Scientist: The target is the eukaryotic small ribosomal subunit protein uS10: MSSAAIAKKTETTEQTKEPIHRIRITLTARNVKSLEKVCADFVREAKNKKVKRVKGPVRMPTKKLKITTRKSPCGEGTNTWDKFEMSVHKRVIDLHAPASTVKDITSINMEPNVEIEITVCDM

The starting minibinder is: GPKEFVYPYEDGRTLYIDLDSLEREDDGRWYVDVRLKEEGKPPRPKRAEAEDEELVEYLKKLAAQQ

Folding the sequences together gives this model.
Amino acid sequence: MSSAAIAKKTETTEQTKEPIHRIRITLTARNVKSLEKVCADFVREAKNKKVKRVKGPVRMPTKKLKITTRKSPCGEGTNTWDKFEMSVHKRVIDLHAPASTVKDITSINMEPNVEIEITVCDM
Amino acid sequence: GPKEFVYPYEDGRTLYIDLDSLEREDDGRWYVDVRLKEEGKPPRPKRAEAEDEELVEYLKKLAAQQ
């Protein structure tokens, strides 16, 4: 029964060759409510998995991205009529975790309107 | 296949962006074909300038995801 005690050192050393990376999760969405829900879900899941140094979500300034249309091929004086703005909201979560753990965390996202970008910052 | 991004506004208008049409023209500016849908009207094609480099990058990422 107690022979398992001898093996536990080798298990932790040999089976978990997953280095911990500095990982930045950038979440981008058109809808603030959906974005905030996903951010809260990710932070909660990270805490459940005991991920270290979870920081965020940090709110980045809302980007208003502009598309200008022309009603006429010549573009005479009317292109300011048809200016469209797209509001894009962005949040950043930083954490230290193995890449597989981050994939598990981000896989819980059920909101198709939220774009998730994962950046691995090795150091 | 056609790649299209759909941006609905709260007032009921919807902007459709043809991601395959994104091109940088000789003047150095980026252009894309769009269609604006308004209530009771069919969508009409329009030519549009994407004024921000951040927007161009965003549209490229959307095109790559599809």

All structures and outcomes here, whether gains, losses or ties, are computed rather than measured.

The first step changes the binder's glutamate 51 to tyrosine. What happens?

Colleague: The modelled interaction gets weaker. Glu51, in a loop, packs against target Lys66, pairs with its backbone and hydrogen-bonds to target Thr68. The tyrosine variant cannot be placed reliably, so its contacts are unknown. The starting design stays.

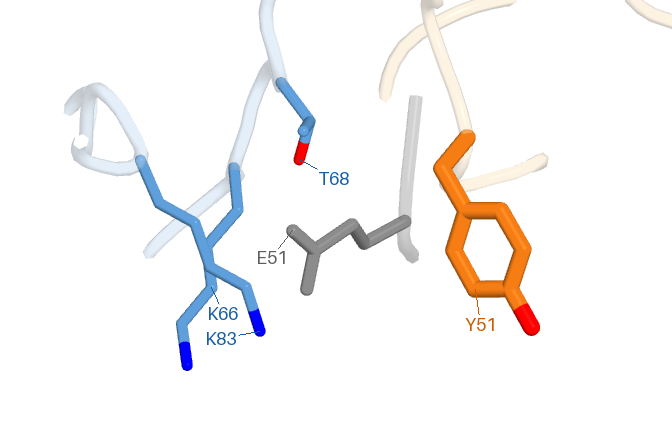
Binder glutamate 51 to tyrosine, with the old side chain gray, the new one orange, and target Lys66, Thr68 and Lys83 blue. Throughout, dashed lines are the polar contacts of just the one model drawn; the text counts only contacts that most of the models share.

Scientist: What about valine 6 to aspartate, in the first strand?

Colleague: The predicted effect is positive. Valine reaches target Arg30 through a backbone hydrogen bond. Aspartate keeps that bond and adds a salt bridge, so pairing opposite charges plausibly helps. Binder Leu62 also gains contact with target Glu115. This becomes the best design so far.

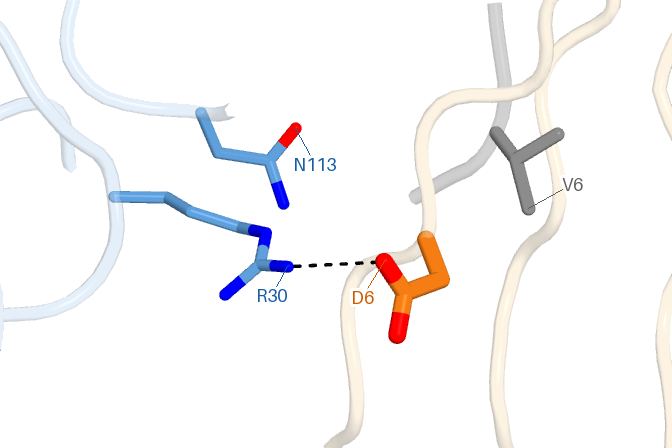
Valine 6 to aspartate, beside target Arg30 and Asn113.

Scientist: Next come two helix mutations together, valine 56 to alanine and lysine 61 to arginine.

Colleague: The modelled interaction gets stronger, and both are kept. Position 56 has no lasting target contact either way. Lys61 lies against target Glu115 and forms a salt bridge with Glu117, whereas Arg61 directs both its packing and its charge at Glu115.

The binder also shifts. Its Tyr9, Arg13 and Ile17 gain packing against target Glu85, Phe84 and Leu65 respectively, while Asp6 releases target Arg30 and Phe5 leaves target Met86. Neither mutation can take the credit alone.

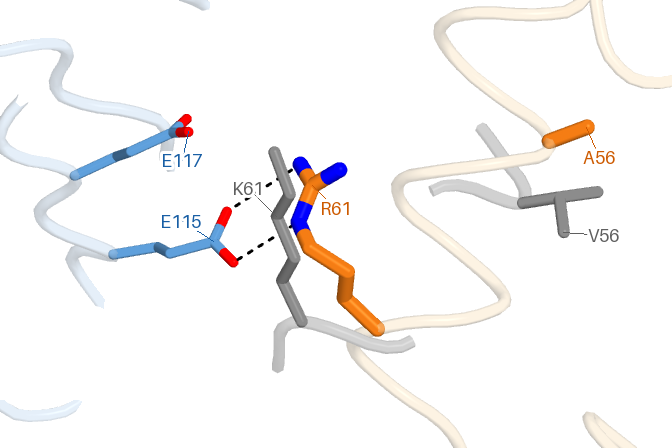
Lysine 61 to arginine and valine 56 to alanine, with target Glu115 and Glu117.

Scientist: How does that design respond to arginine 13 to serine with alanine 50 to valine?

Colleague: The predicted effect is strongly negative, so neither stays. In the second strand, Arg13 rests against target Phe84, a contact the short serine loses. In the fifth strand, Ala50 only grazes target Lys64 and Leu65, while valine meets Ile67 in a shifted pose. Binder Asp6 regains target Arg30, but Ile17 comes off target Leu65. Either mutation could be responsible.

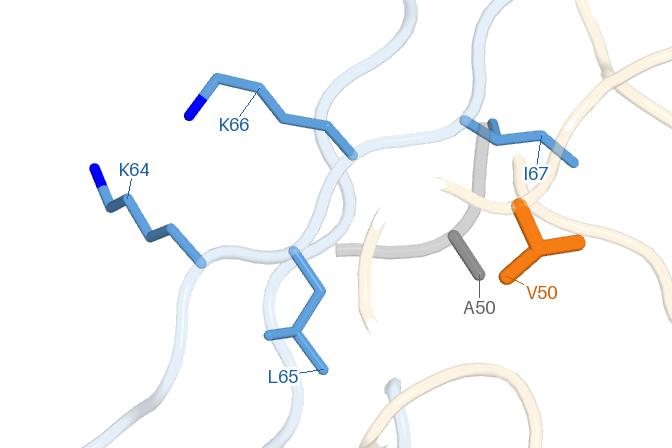
Alanine 50 to valine, with target Lys64, Leu65, Lys66 and Ile67.

Scientist: And aspartate 18 to asparagine, in a loop?

Colleague: That makes the modelled interaction much weaker, and Asp18 stays. Neither residue holds a target contact, so local contacts don't explain it. The binder moves, again recovering the bridge to target Arg30 while losing packing against target Leu65, Thr68 and Glu85. That bridge apparently cannot make up for the rest.

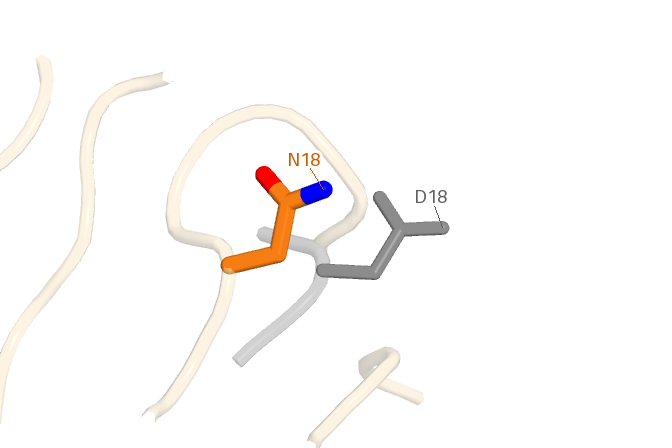
Aspartate 18 to asparagine, with no target residue near enough to draw.

Scientist: The next step changes glutamate 51 to leucine.

Colleague: The predicted effect is large and negative. In the best design so far, Glu51 lies against target Lys63 and hydrogen-bonds to the backbone of Lys64 through both its backbone and its side chain. Leucine's side chain cannot hydrogen-bond, which may be why the loop lets go and the pose shifts. Glutamate is retained.

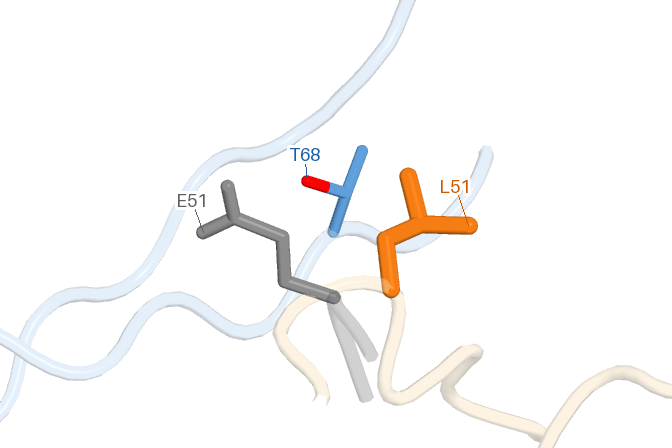
Glutamate 51 to leucine near target Thr68, with the old binder laid onto the new pose.

Scientist: What does alanine 48 to isoleucine do?

Colleague: It weakens the modelled interaction greatly and is dropped. Ala48, in the fifth strand, sets its methyl group against target Leu65. A bulky branched side chain may not fit there, although the variant gives no dependable pose to check that against.

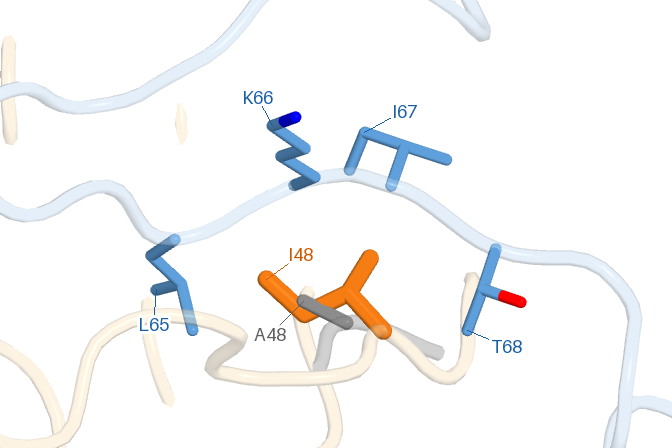
Alanine 48 to isoleucine, laid onto the earlier design's pose, with target Leu65, Lys66, Ile67 and Thr68.

Scientist: And alanine 50 to isoleucine, further along that strand?

Colleague: The modelled interaction gets weaker, so alanine stays. Like valine, isoleucine trades a light touch on target Lys64 and Leu65 for packing against Ile67. The displaced binder gains hydrogen bonds but loses packing against target Leu65, Phe84 and Glu85. Both replacements suggest that extra bulk here pushes the binder out of its favored alignment.

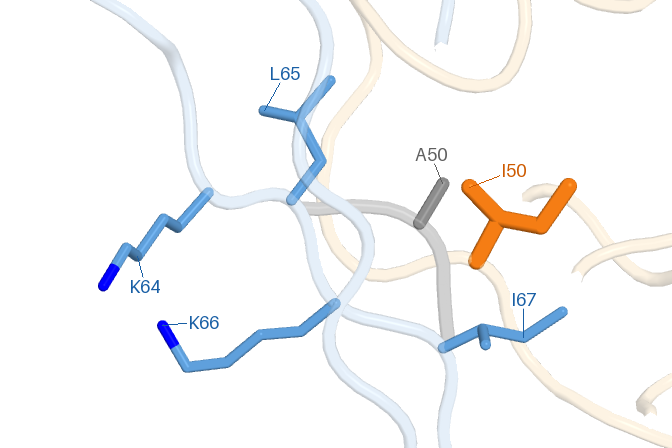
Alanine 50 to isoleucine, with target Lys64, Leu65, Lys66 and Ile67.

Scientist: What about arginine 44 to tyrosine, also in the fifth strand?

Colleague: The predicted effect is strongly negative. Arg44 lies against target Trp81 and forms a salt bridge with Asp82. Tyrosine lacks the charge for that bridge and finds no stable contact of its own. The pose changes too, taking binder Ile17 and Val32 off target Leu65. Arginine remains.

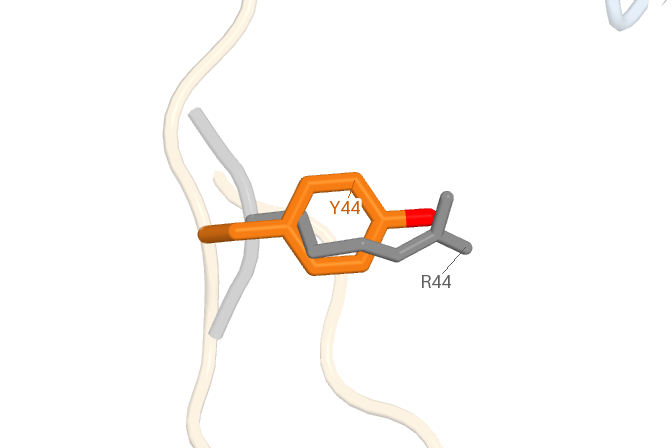
Arginine 44 to tyrosine, with the old binder laid onto the new pose and no target residue close enough to show.

Scientist: Next is glutamate 39 to proline, in a loop.

Colleague: The modelled interaction gets stronger, making this the best design so far. Neither residue has a persistent target contact. Elsewhere, binder Arg13 gains packing and a hydrogen bond with target Lys83, and Leu36 meets target Ile67, though Tyr9 loses its packing against target Glu85. Proline restricts the backbone and may steady the loop, but that is an inference.

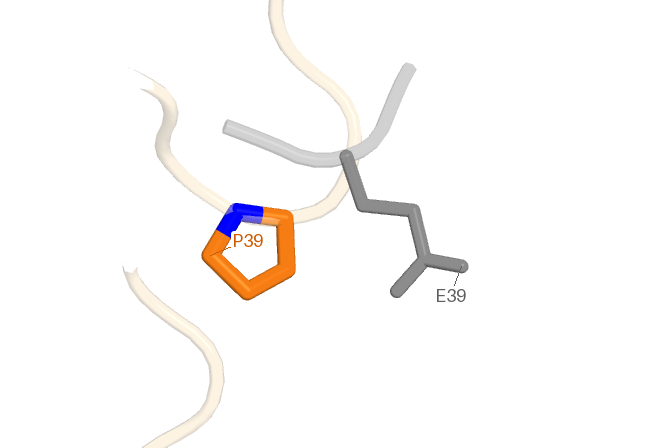
Glutamate 39 to proline, with no target residue within drawing range.

Scientist: With Pro39 in place, what follows from arginine 13 to methionine plus glutamine 65 to tyrosine?

Colleague: A much weaker modelled interaction, so both are discarded. Methionine still touches target Phe84 but loses arginine's packing against Lys83 and the hydrogen bond to its backbone. In the helix, Gln65 only brushes target Glu115, whereas tyrosine packs there and bonds to the backbone of target Ile116. The binder shifts, and its Leu15 leaves target Phe84. Both variants lacking Arg13 fare poorly, but each carries another mutation, so the cause is unresolved.

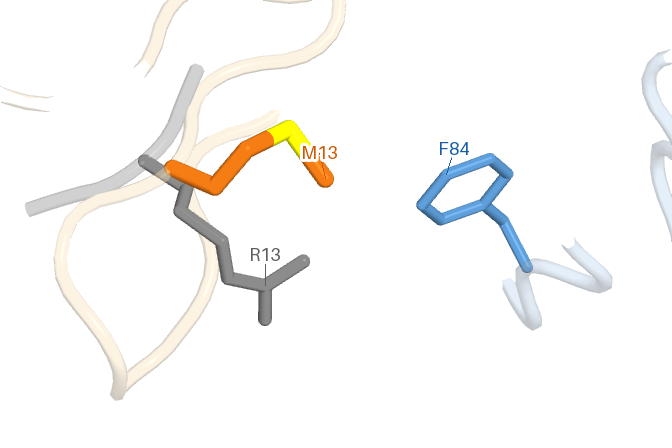
Arginine 13 to methionine near target Phe84, with the old binder laid onto the new pose.

Scientist: How about arginine 44 to lysine?

Colleague: The predicted effect is negative, and arginine stays. By now Arg44 only skims target Thr80, Trp81 and Phe84, and lysine keeps no regular contact. Since both are positive, charge alone seems insufficient. Arginine's reach and flat charged tip may matter.

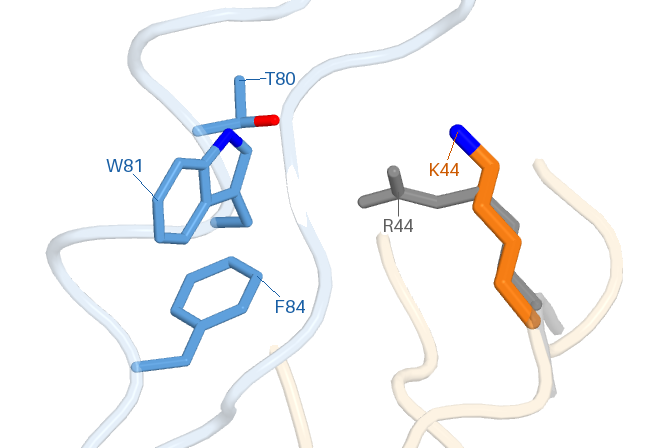
Arginine 44 to lysine, with target Thr80, Trp81 and Phe84.

Scientist: And threonine 14 to isoleucine, in the second strand?

Colleague: The modelled interaction is essentially unchanged. Either residue makes only glancing contact with target Phe84, so a more hydrophobic side chain probably has little to grip. Thr14 is kept.

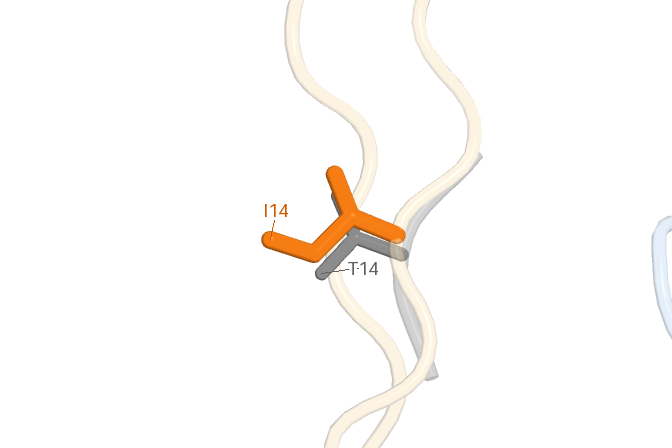
Threonine 14 to isoleucine, with no target residue close enough to draw.

Scientist: The next step pairs tyrosine 7 to phenylalanine with leucine 55 to tyrosine.

Colleague: Together they have a large negative predicted effect, and neither is kept. Tyr7, in the first strand, lies against target Arg30 and Met86. Leu55, in the helix, nestles among target Lys63, Lys64 and Val88. The variant has no trustworthy placement. Crowding at 55, the missing hydroxyl at 7, or both could be the cause.

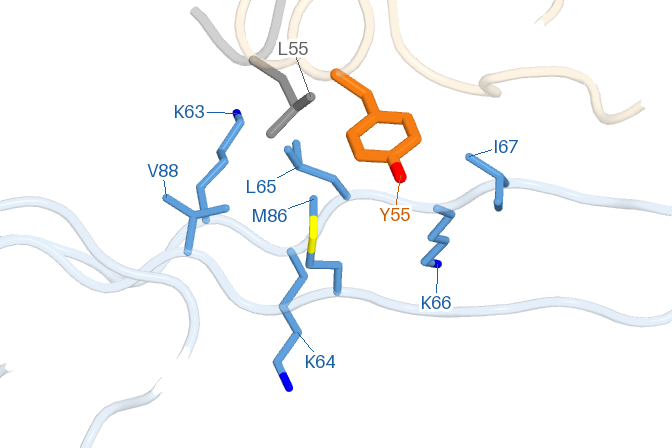
Leucine 55 to tyrosine, with target residues including Lys63, Lys64 and Val88.

Scientist: What happens with valine 32 to methionine, in the fourth strand?

Colleague: The modelled interaction becomes far weaker. Val32 sits against target Leu65, while the longer methionine meets Ile67 in a shifted pose. Binder Ile17 also loses target Leu65, and Arg13 loses target Lys83. Compact valine seems to suit this hydrophobic patch better, and it stays.

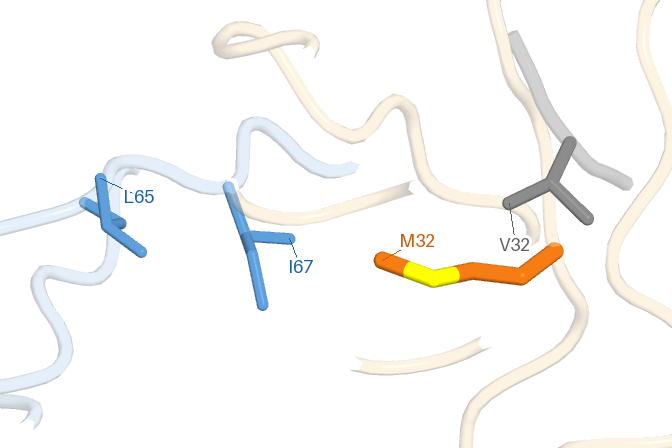
Valine 32 to methionine, with target Leu65 and Ile67.

Scientist: And phenylalanine 5 to tyrosine, in the first strand?

Colleague: The predicted effect is negative, so Phe5 remains. Both rings pack against target Arg30, and tyrosine adds a hydrogen bond to it. The contacts don't explain the loss, but they show that an extra bond need not improve a design.

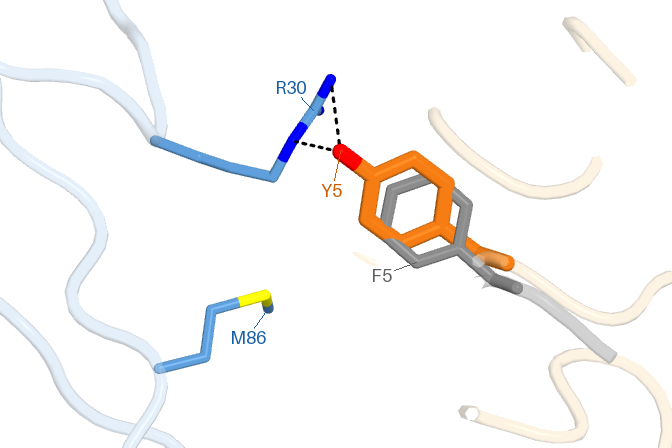
Phenylalanine 5 to tyrosine, with target Arg30 and Met86.

Scientist: Which design comes out best overall?

Colleague: The one combining valine 6 to aspartate, glutamate 39 to proline, valine 56 to alanine and lysine 61 to arginine. Its modelled interaction is far stronger than the starting design's, and its interface is predicted with confidence.

Its sequence is: GPKEFDYPYEDGRTLYIDLDSLEREDDGRWYVDVRLKEPGKPPRPKRAEAEDEELAEYLKRLAAQQ

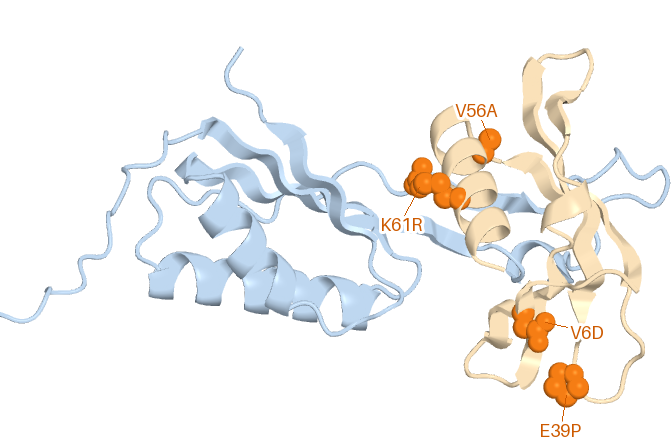
The whole final complex, with the target pale blue, the binder pale orange and side chains that differ from the start as orange spheres.

Scientist: So what does this target want from a binder?

Colleague: The predictions favor backbone pairing along a target strand, with binder Arg47, Glu49 and Glu51 bonded to target Thr68, Lys66 and Lys64 respectively. Beside it, target Leu65 and Ile67 take hydrophobic contacts from binder Ile17, Val32, Leu36 and Ala48. Small side chains are favored at 48 and 50, a compact one at 32, and glutamate at 51.

Target Phe84 is surrounded by binder Tyr9, Arg13, Leu15, Leu36 and Glu38, and target Arg30 by the aromatic rings of Phe5, Tyr7 and Tyr58. Binder Leu55 and Tyr58 cover target Val88. Charges pair up too: binder Asp52 with target Lys63, Glu54 with target Lys90, and Arg61 with target Glu115.

The predictions also favor binder Asp18, Pro39 and Arg44, despite little or no direct contact. They argue against added bulk at 32, 48 or 50, against leucine or tyrosine at 51, and against gaining polar contacts at the cost of the packing around target Leu65.